Fitting an antibody to a Bradyrhizobium DUF6894 protein

The surface this antibody Fv covers on its target, a DUF6894 family protein from Bradyrhizobium, is mainly a long loop and a neighbouring helix, both mixing hydrophobic and charged side chains.

Target: MTRYYFDLIGEVPARDFLGHECSSEMEAREHASFIAHRIGNEHPHFVKPGNQIAVREEGGDAFYQAPIALTSRSGHH

Starting Fv: VH: QVKLVESGGGVVQPGRSLRLSCEASGFTFSDYDMHWVRQAPGKGLEWVAVIGYDGSTKYYADSVKGRFTISRDNSKNTVFMQMDSLRAEDTAVYYCHRQLGPPLYYLAYWGQGTLVTVSS VL: DIQMTQSPSTLSASVGDRVTITCRASQSILSSLAWYQQKAGKAPKLLIYKASTLQSGVPSRFSGSGSETDFTLTISSLQPDDVATYYCQQAYEGPLTFGQGTKVEIK

A model of the two together, with the target as the first chain:
Amino acid sequence: MTRYYFDLIGEVPARDFLGHECSSEMEAREHASFIAHRIGNEHPHFVKPGNQIAVREEGGDAFYQAPIALTSRSGHH
Amino acid sequence: QVKLVESGGGVVQPGRSLRLSCEASGFTFSDYDMHWVRQAPGKGLEWVAVIGYDGSTKYYADSVKGRFTISRDNSKNTVFMQMDSLRAEDTAVYYCHRQLGPPLYYLAYWGQGTLVTVSS
Amino acid sequence: DIQMTQSPSTLSASVGDRVTITCRASQSILSSLAWYQQKAGKAPKLLIYKASTLQSGVPSRFSGSGSETDFTLTISSLQPDDVATYYCQQAYEGPLTFGQGTKVEIK
């Protein structure tokens, strides 16, 4: 298990200070997409070009970004 | 509709303990980080603690670290705060709140609060 | 920690006046700022997030502006219902920090 951090980047950033334990990088990417779609669906004012959830390990650079977006057709959870 | 109900406040002497509870409804509780924020009488707002949605990660304000313990029971939709070694400075209304969503630190949903009075 | 400083501490104005409250962050928080209204005896209420986005149900006479370190809450025409204490809060990183508050009164 590795702790990953899910920062909001763009015009109104927010740095994740809790993080989330994931068993793999693929799980962390899936979690980032889950967060991005939940924010987009619940809070449409965050759906803007450049607003993304950026995934990093503790002390590392971001290696994945998921755009804030509405869930289009499927119930990813 | 999101609802948060704090309880467990009371009047206690310095050095004693209290346990606060916050019952949540109207949302998927296990998806959200939960915070405690307090307000001393006639004073401003002070963030106290946060617990991650799965209960694994916790952070505390320096003023309470080592004395307060935040916890949650996702099966009961409840967040707790155990307050030990209480001081006069801990006198405040304590609010729990749901973060707008990770990592969003906007506090849209507030309960009525519960009053803790620490006096000799 | 990011310190938030509000000005003024207390503000008295007449009904209908334009009211401005300022908030300064100790470092850049870009536009990650919230404003809260707290009426006597009640819990705070979120008014504005993202520096300038009104929360649902907030009257349009409220507005927010600013970025980086300097932010403003404006009430375009003060109403009796707006008597309250107003707090800013940085939403950029933990730990969450609040301004000390601005009490708004009617003359």
């Amino acid at each position: 298990m590795t702790r990953y951090y899910f920062d909001l980047i763009g015009e109104v950033p927010a740095r994740d200070f809790l993080g989330h334990e994931c068993s793999s990088e693929m799980e962390a990417r899936e979690h980032a997409s889950f967060i991005a779609h939940r924010i987009g669906n619940e809070h449409p004012h965050f759906v803007k070009p450049g607003n993304q959830i950026a995934v990093r390990e503790e002390g590392g650079d971001a290696f994945y970004q998921a755009p804030i977006a509405l869930t289009s057709r499927s119930g990813h959870h | 509709q999101v609802k948060l109900v704090e309880s467990g406040g009371g009047v206690v002497q310095p050095g004693r303990s209290l346990r606060l509870s916050c019952e949540a409804s109207g949302f998927t509780f296990s998806d959200y980080d939960m915070h405690w924020v307090r307000q001393a009488p006639g004073k401003g707002l002070e963030w106290v603690a946060v617990i991650g949605y799965d209960g694994s990660t916790k952070y505390y304000a320096d003023s309470v670290k080592g004395r307060f313990t935040i916890s949650r029971d996702n099966s009961k939709n409840t967040v707790f705060m155990q307050m030990d070694s209480l001081r006069a400075e801990d006198t405040a209304v304590y609010y729990c709140h749901r973060q707008l969503g990770p990592p969003l630190y906007y506090l849209a949903y507030w309960g009525q609060g519960t009053l803790v009075t620490v006096s000799s | 920690d990011i310190q938030m400083t509000q000005s003024p501490s207390t503000l008295s104005a007449s009904v209908g006046d334009r009211v401005t409250i300022t908030c300064r962050a100790s470092q850049s928080i870009l536009s990650s700022l919230a404003w809260y209204q707290q009426k006597a005896g009640k819990a705070p209420k979120l008014l504005i997030y993202k520096a300038s986005t009104l929360q649902s149900g907030v009257p349009s006479r409220f507005s927010g502006s600013g970025s980086e370190t300097d932010f403003t809450l404006t009430i375009s025409s003060l109403q009796p219902d707006d008597v309250a204490t107003y707090y800013c809060q940085q939403a950029y990183e933990g730990p969450l920090t609040f301004g000390q508050g601005t009490k708004v009164e009617i003359k």

All structures and binding effects here are computed predictions, not laboratory measurements. Binder residues are labelled HC (heavy chain) or LC (light chain), target residues have no prefix, and numbering is sequential along each chain. Each variant is built on and compared with the incumbent, the best design so far.

1. Problem: HC Y59 rests against F17 and L18 and hydrogen-bonds to the F17 backbone. How does HC Y59->M affect binding? Solution: Negligibly, by prediction. Methionine keeps both packing contacts, so the lost hydrogen bond seems dispensable, as do polar links to R38 and H31 that disappear elsewhere.

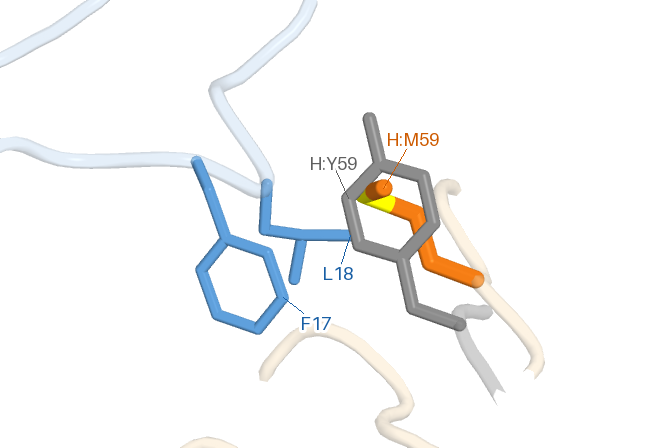
HC Y59->M beside F17 and L18, with the old side chain gray, the new one orange and target residues blue. Throughout, dashed lines are the polar contacts of just the one model drawn; the discussion ignores those that don't recur across predictions.

2. Problem: LC G94 grazes F17. Does LC G94->R damage binding? Solution: It does; predicted binding suffers. Arginine settles against F17, but HC V50 and HC Y59 lose their hold on that ring, suggesting that the newcomer displaces better partners.

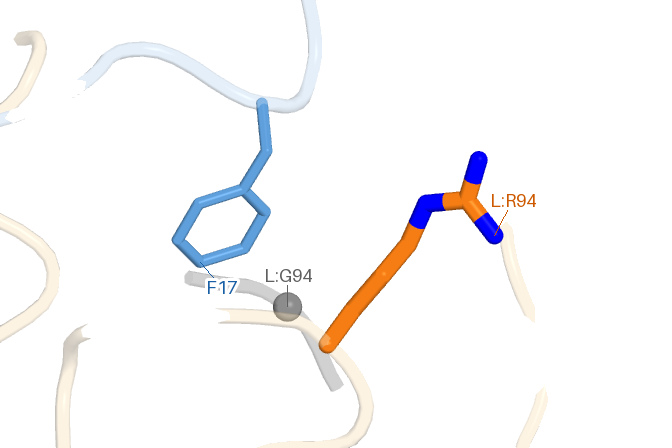
LC G94->R near F17, with the old binder overlaid on the new pose.

3. Problem: HC Y53 hydrogen-bonds to H20 and H31, while LC Y92 lies against P13 and R15. Is HC Y53->Q + LC Y92->F stronger or weaker than the incumbent? Solution: Neither; it is modelled about on par. Glutamine touches H20 without either hydrogen bond, and phenylalanine retains the P13 contact and a backbone bond to R15. Neither hydroxyl looks essential.

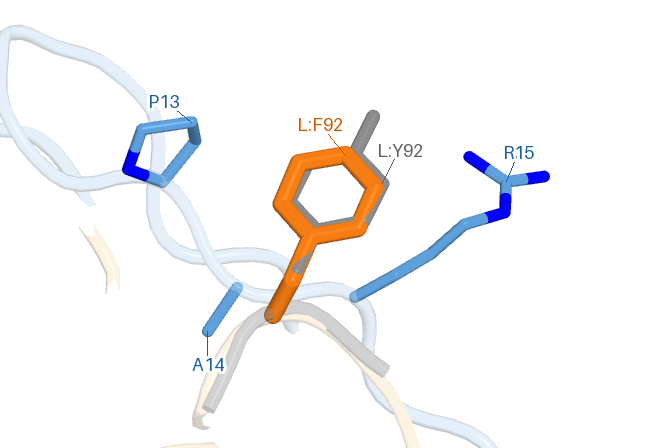
LC Y92->F with P13, A14 and R15.

4. Problem: LC E93 just reaches R15. What is the impact of LC E93->Y? Solution: Negative, the prediction says. Tyrosine adds packing against R15, but perhaps that cannot replace a negative charge near the arginine.

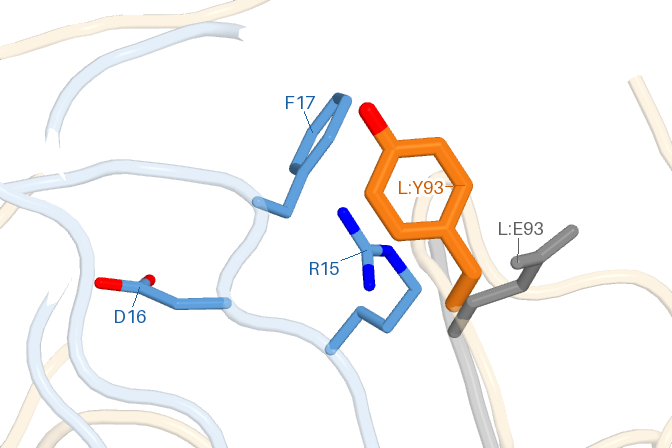
LC E93->Y alongside R15, D16 and F17.

5. Problem: LC T53 brushes H45. Does LC T53->L harm binding? Solution: It does; computed binding weakens. Leucine reaches F46, while contacts shift around R38 and HC Y105 leaves A14. The rearrangement may cost more than the new contact earns.

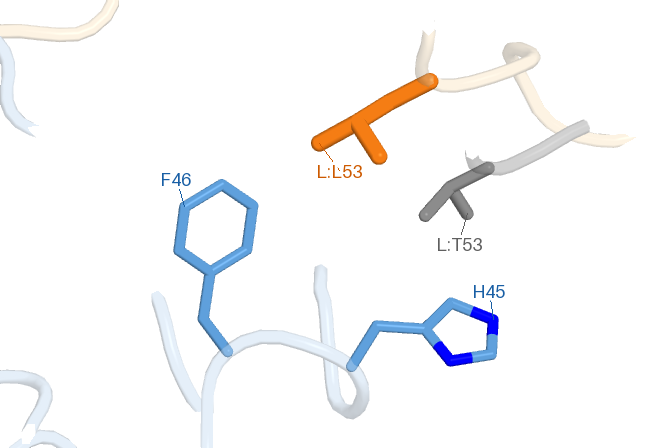
LC T53->L next to H45 and F46.

6. Problem: HC Y105 lies along A14, R15 and F17, hydrogen-bonding to the backbone of the last two. Is HC Y105->N a stronger or weaker binder? Solution: Weaker, as modelled. Asparagine keeps only the F17 packing, and is probably too short to span the loop and reach its backbone.

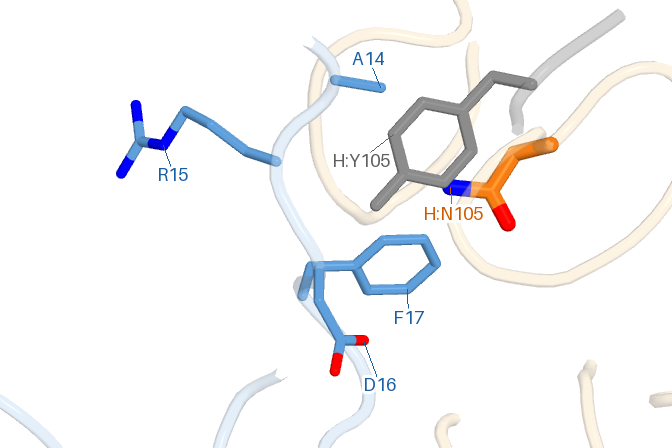
HC Y105->N against the loop from A14 to F17.

7. Problem: HC P103 sits among D7, L8, A14 and D16. How would you describe the impact of HC P103->Y? Solution: Positive, by prediction, and this variant becomes the incumbent. Tyrosine contacts F6, I35 and D16, hydrogen-bonding to the last. Reaching those hydrophobic residues plausibly outweighs losing the HC D31 salt bridge to R38 and the HC Y32 bond to E42.

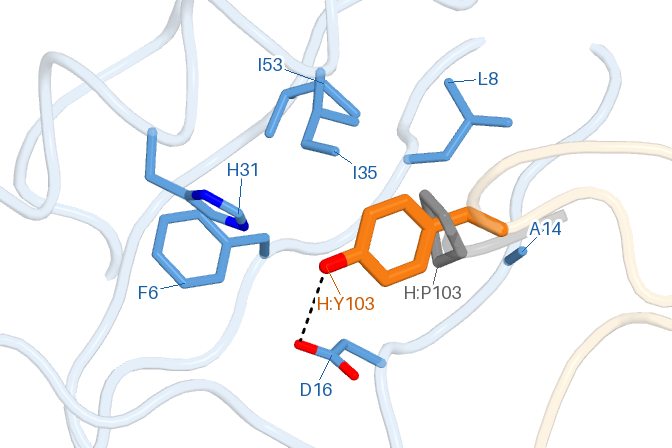
HC P103->Y among F6, L8, D16 and I35.

8. Problem: HC T57 leans on L18, and framework residue LC Y49 now only skims H45. Does HC T57->N + LC Y49->Q damage binding? Solution: It doesn't; predicted binding improves, and both mutations carry forward. Asparagine keeps L18 and restores a hydrogen bond to R3 seen in the starting design, while glutamine makes no lasting contact. That bond may help, but neither mutation is tested alone.

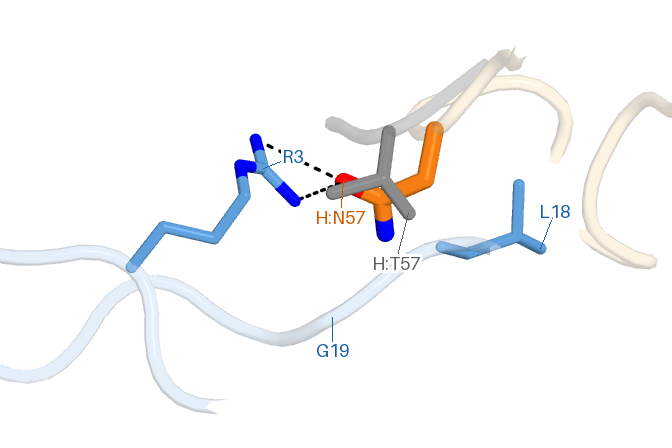
HC T57->N with R3, L18 and G19.

9. Problem: LC L30 rests on P13, and LC S32 hydrogen-bonds to that proline's backbone. Is LC L30->V + LC S32->E stronger or weaker than the incumbent? Solution: Far weaker, by prediction. No reliable binding arrangement emerges, so new contacts are unknown. Glutamate may fit poorly in a small hydrogen-bonding site near E11, though the shorter valine could also matter.

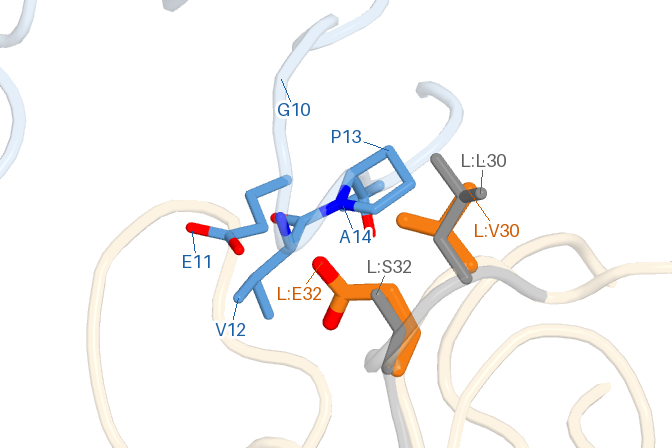
LC L30->V + LC S32->E overlaid on the earlier pose, near E11, V12 and P13.

10. Problem: HC P102 contacts H43. What does HC P102->A do to binding? Solution: Little, according to the model, so proline stays. Alanine meets I39 instead, apparently trading one small helix contact for another.

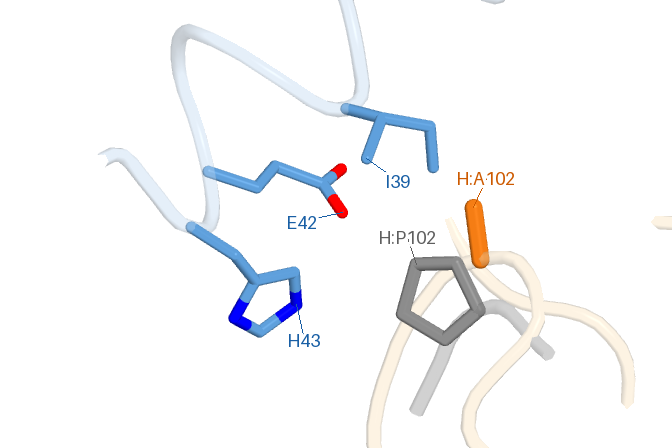
HC P102->A beside I39, E42 and H43.

11. Problem: LC S31 pairs backbone to backbone with E11, and LC S32 bonds to the P13 backbone. Does LC S31->P + LC S32->D hurt binding? Solution: It does; predicted binding suffers badly. The model cannot place this variant with confidence. Proline restricts the backbone and lacks an amide hydrogen, while aspartate again puts an acid near E11; either could be responsible.

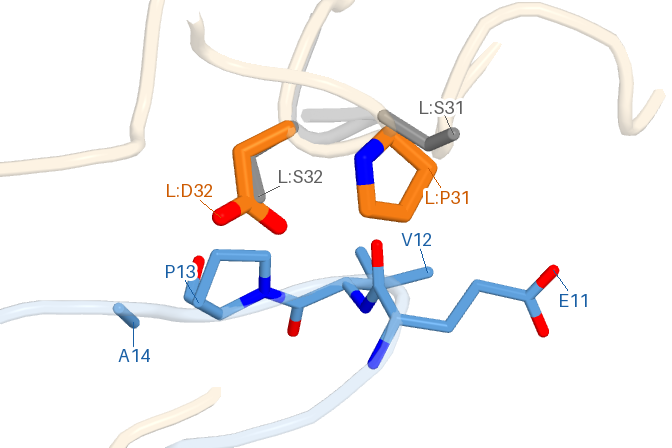
LC S31->P + LC S32->D overlaid on the earlier pose, along E11 to A14.

12. Problem: In the incumbent, HC Y103 touches F6, D7, L8, A14, I39 and I53 and hydrogen-bonds to the F6 backbone. Is HC Y103->L stronger or weaker? Solution: Stronger, as computed, making it the new incumbent. Leucine nestles against F6, L8 and D16, and LC Y92 gains A14. It may offer more reach than proline while fitting more easily than tyrosine.

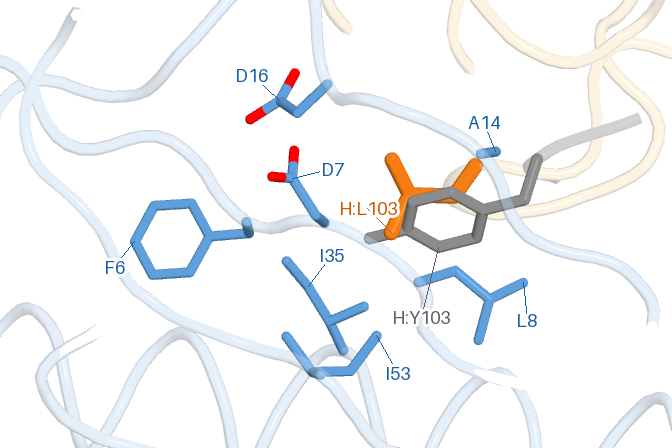
HC Y103->L among F6, L8, D16 and I53.

13. Problem: HC V50 meets F17 and L18. How does HC V50->Y affect binding? Solution: Negatively, the model predicts. Tyrosine touches the same pair, while LC Y92 loses A14. Extra bulk may nudge the loop, though the contacts offer little explanation.

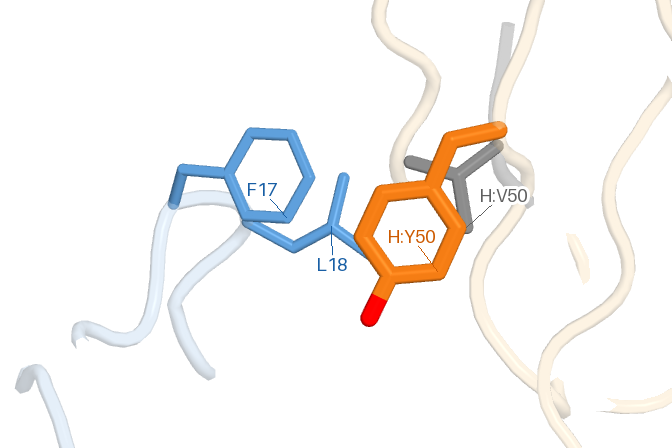
HC V50->Y facing F17 and L18.

14. Problem: HC D54 has only a glancing contact with H20. Does HC D54->G damage binding? Solution: It doesn't; predicted binding is stable, and the incumbent stands. Glycine has no consistent partner, suggesting that this side chain contributes little.

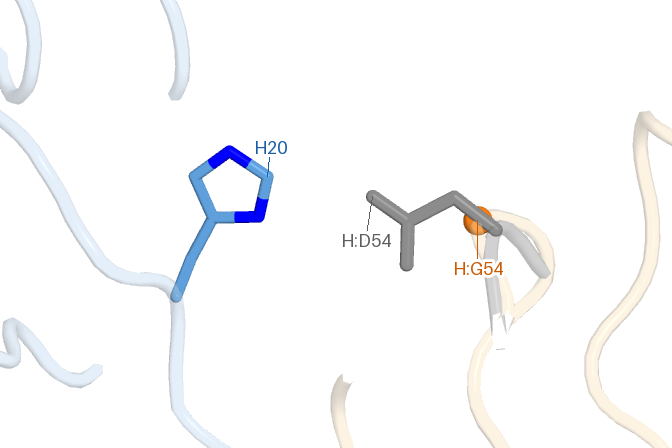
HC D54->G near H20.

15. Problem: HC Y53 now just brushes H20 and H31. Is HC Y53->R stronger or weaker than the incumbent? Solution: Neither; expected binding is about level. Arginine lies against F34 but approaches the similarly charged R38, so packing and repulsion may cancel.

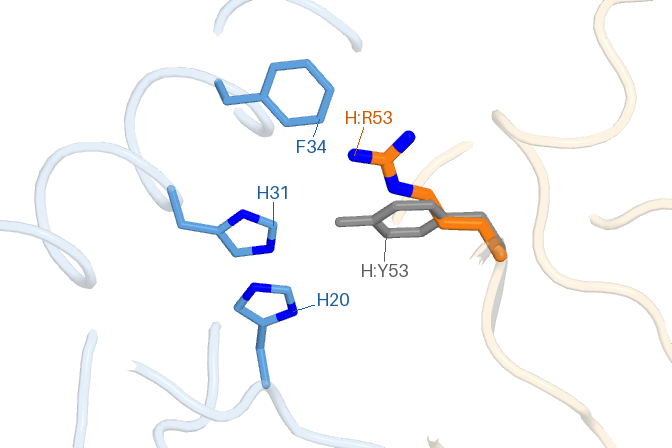
HC Y53->R with H20, H31 and F34.

16. Problem: LC E93 now rests against R15. What is the impact of LC E93->D? Solution: Negligible, by prediction. Aspartate holds the contact and adds a salt bridge to R15. Given the earlier tyrosine result, having an acid here may matter more than its exact geometry.

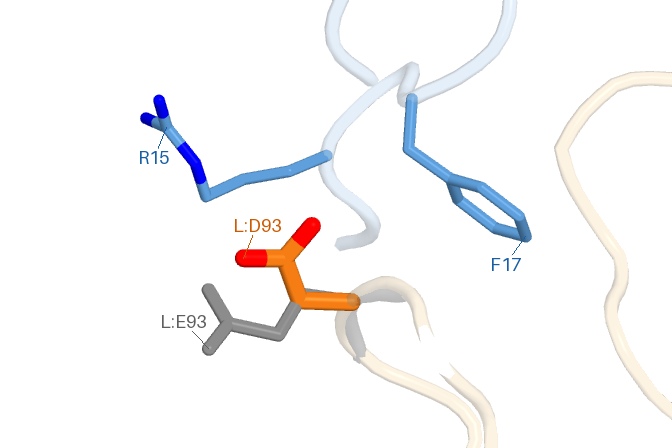
LC E93->D beside R15 and F17.

17. Problem: HC G52 scarcely reaches L18. Does HC G52->H impair binding? Solution: It doesn't; modelled binding holds steady. Histidine contacts L18 and hydrogen-bonds to H20, while HC N57 switches its bond from the G19 backbone to that of L18. The contacts don't explain why nothing is gained.

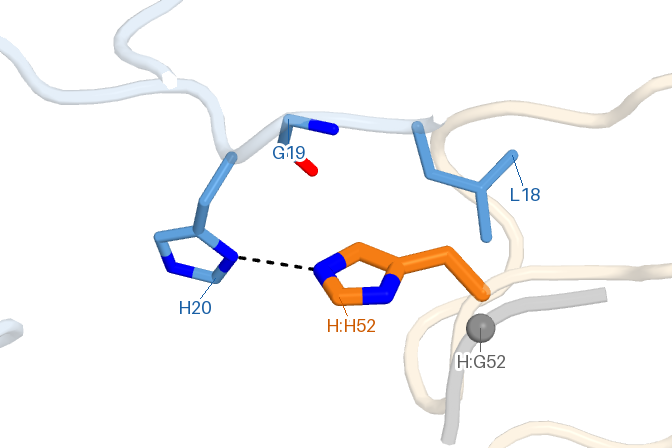
HC G52->H alongside L18, G19 and H20.

18. Problem: HC D31 hydrogen-bonds to R38 through its own backbone. Is HC D31->Q a stronger or weaker binder? Solution: Neither; it is predicted to roughly match the incumbent, which stays. Glutamine makes the same bond, which presumably needs no particular side chain.

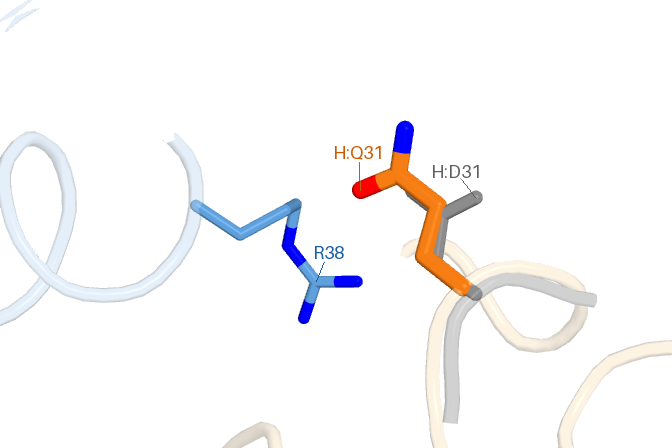
HC D31->Q next to R38.

The best design is variant 12, which differs from the start by HC T57->N + HC P103->L + LC Y49->Q. It is predicted to bind far better than the starting Fv, with a confidently modelled interface.

Final Fv: VH: QVKLVESGGGVVQPGRSLRLSCEASGFTFSDYDMHWVRQAPGKGLEWVAVIGYDGSNKYYADSVKGRFTISRDNSKNTVFMQMDSLRAEDTAVYYCHRQLGPLLYYLAYWGQGTLVTVSS VL: DIQMTQSPSTLSASVGDRVTITCRASQSILSSLAWYQQKAGKAPKLLIQKASTLQSGVPSRFSGSGSETDFTLTISSLQPDDVATYYCQQAYEGPLTFGQGTKVEIK

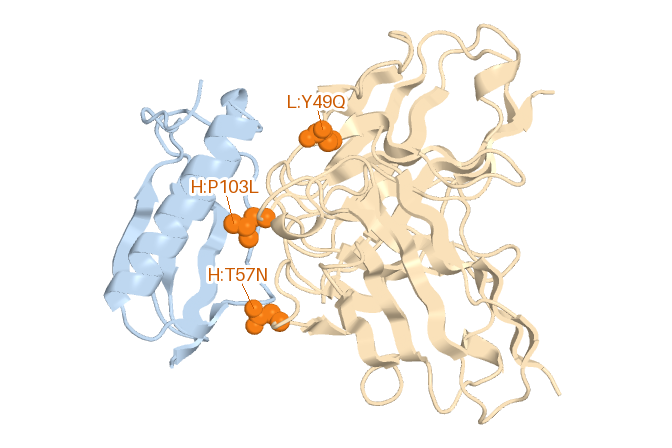
The final complex, with the target pale blue, the binder pale orange and side chains that differ from the start as orange spheres.

What does this target want? The predictions favor a hydrophobic side chain at HC 103 that reaches F6, with leucine ahead of tyrosine and tyrosine ahead of proline. They also favor a close grip on the target's long loop: tyrosine at HC 105 to span it and bond to its backbone, compact HC V50 and LC G94 around F17, and an acid at LC 93 beside R15. HC N57, which bonds to R3, is favored together with LC Q49. On the helical side, HC L100, HC L104 and LC K50 cover H43, H45 and F46, though no variant tests them.

LC L30, LC S31 and LC S32 are best left alone, since the largest predicted losses come from paired mutations there, both including an acid at LC 32. The predictions also discourage bulk at HC 50 or LC 94, and leucine at LC 53. HC positions 31, 52, 53, 54, 59 and 102 tolerate the replacements tried, but even added contacts there bring no clear predicted gain.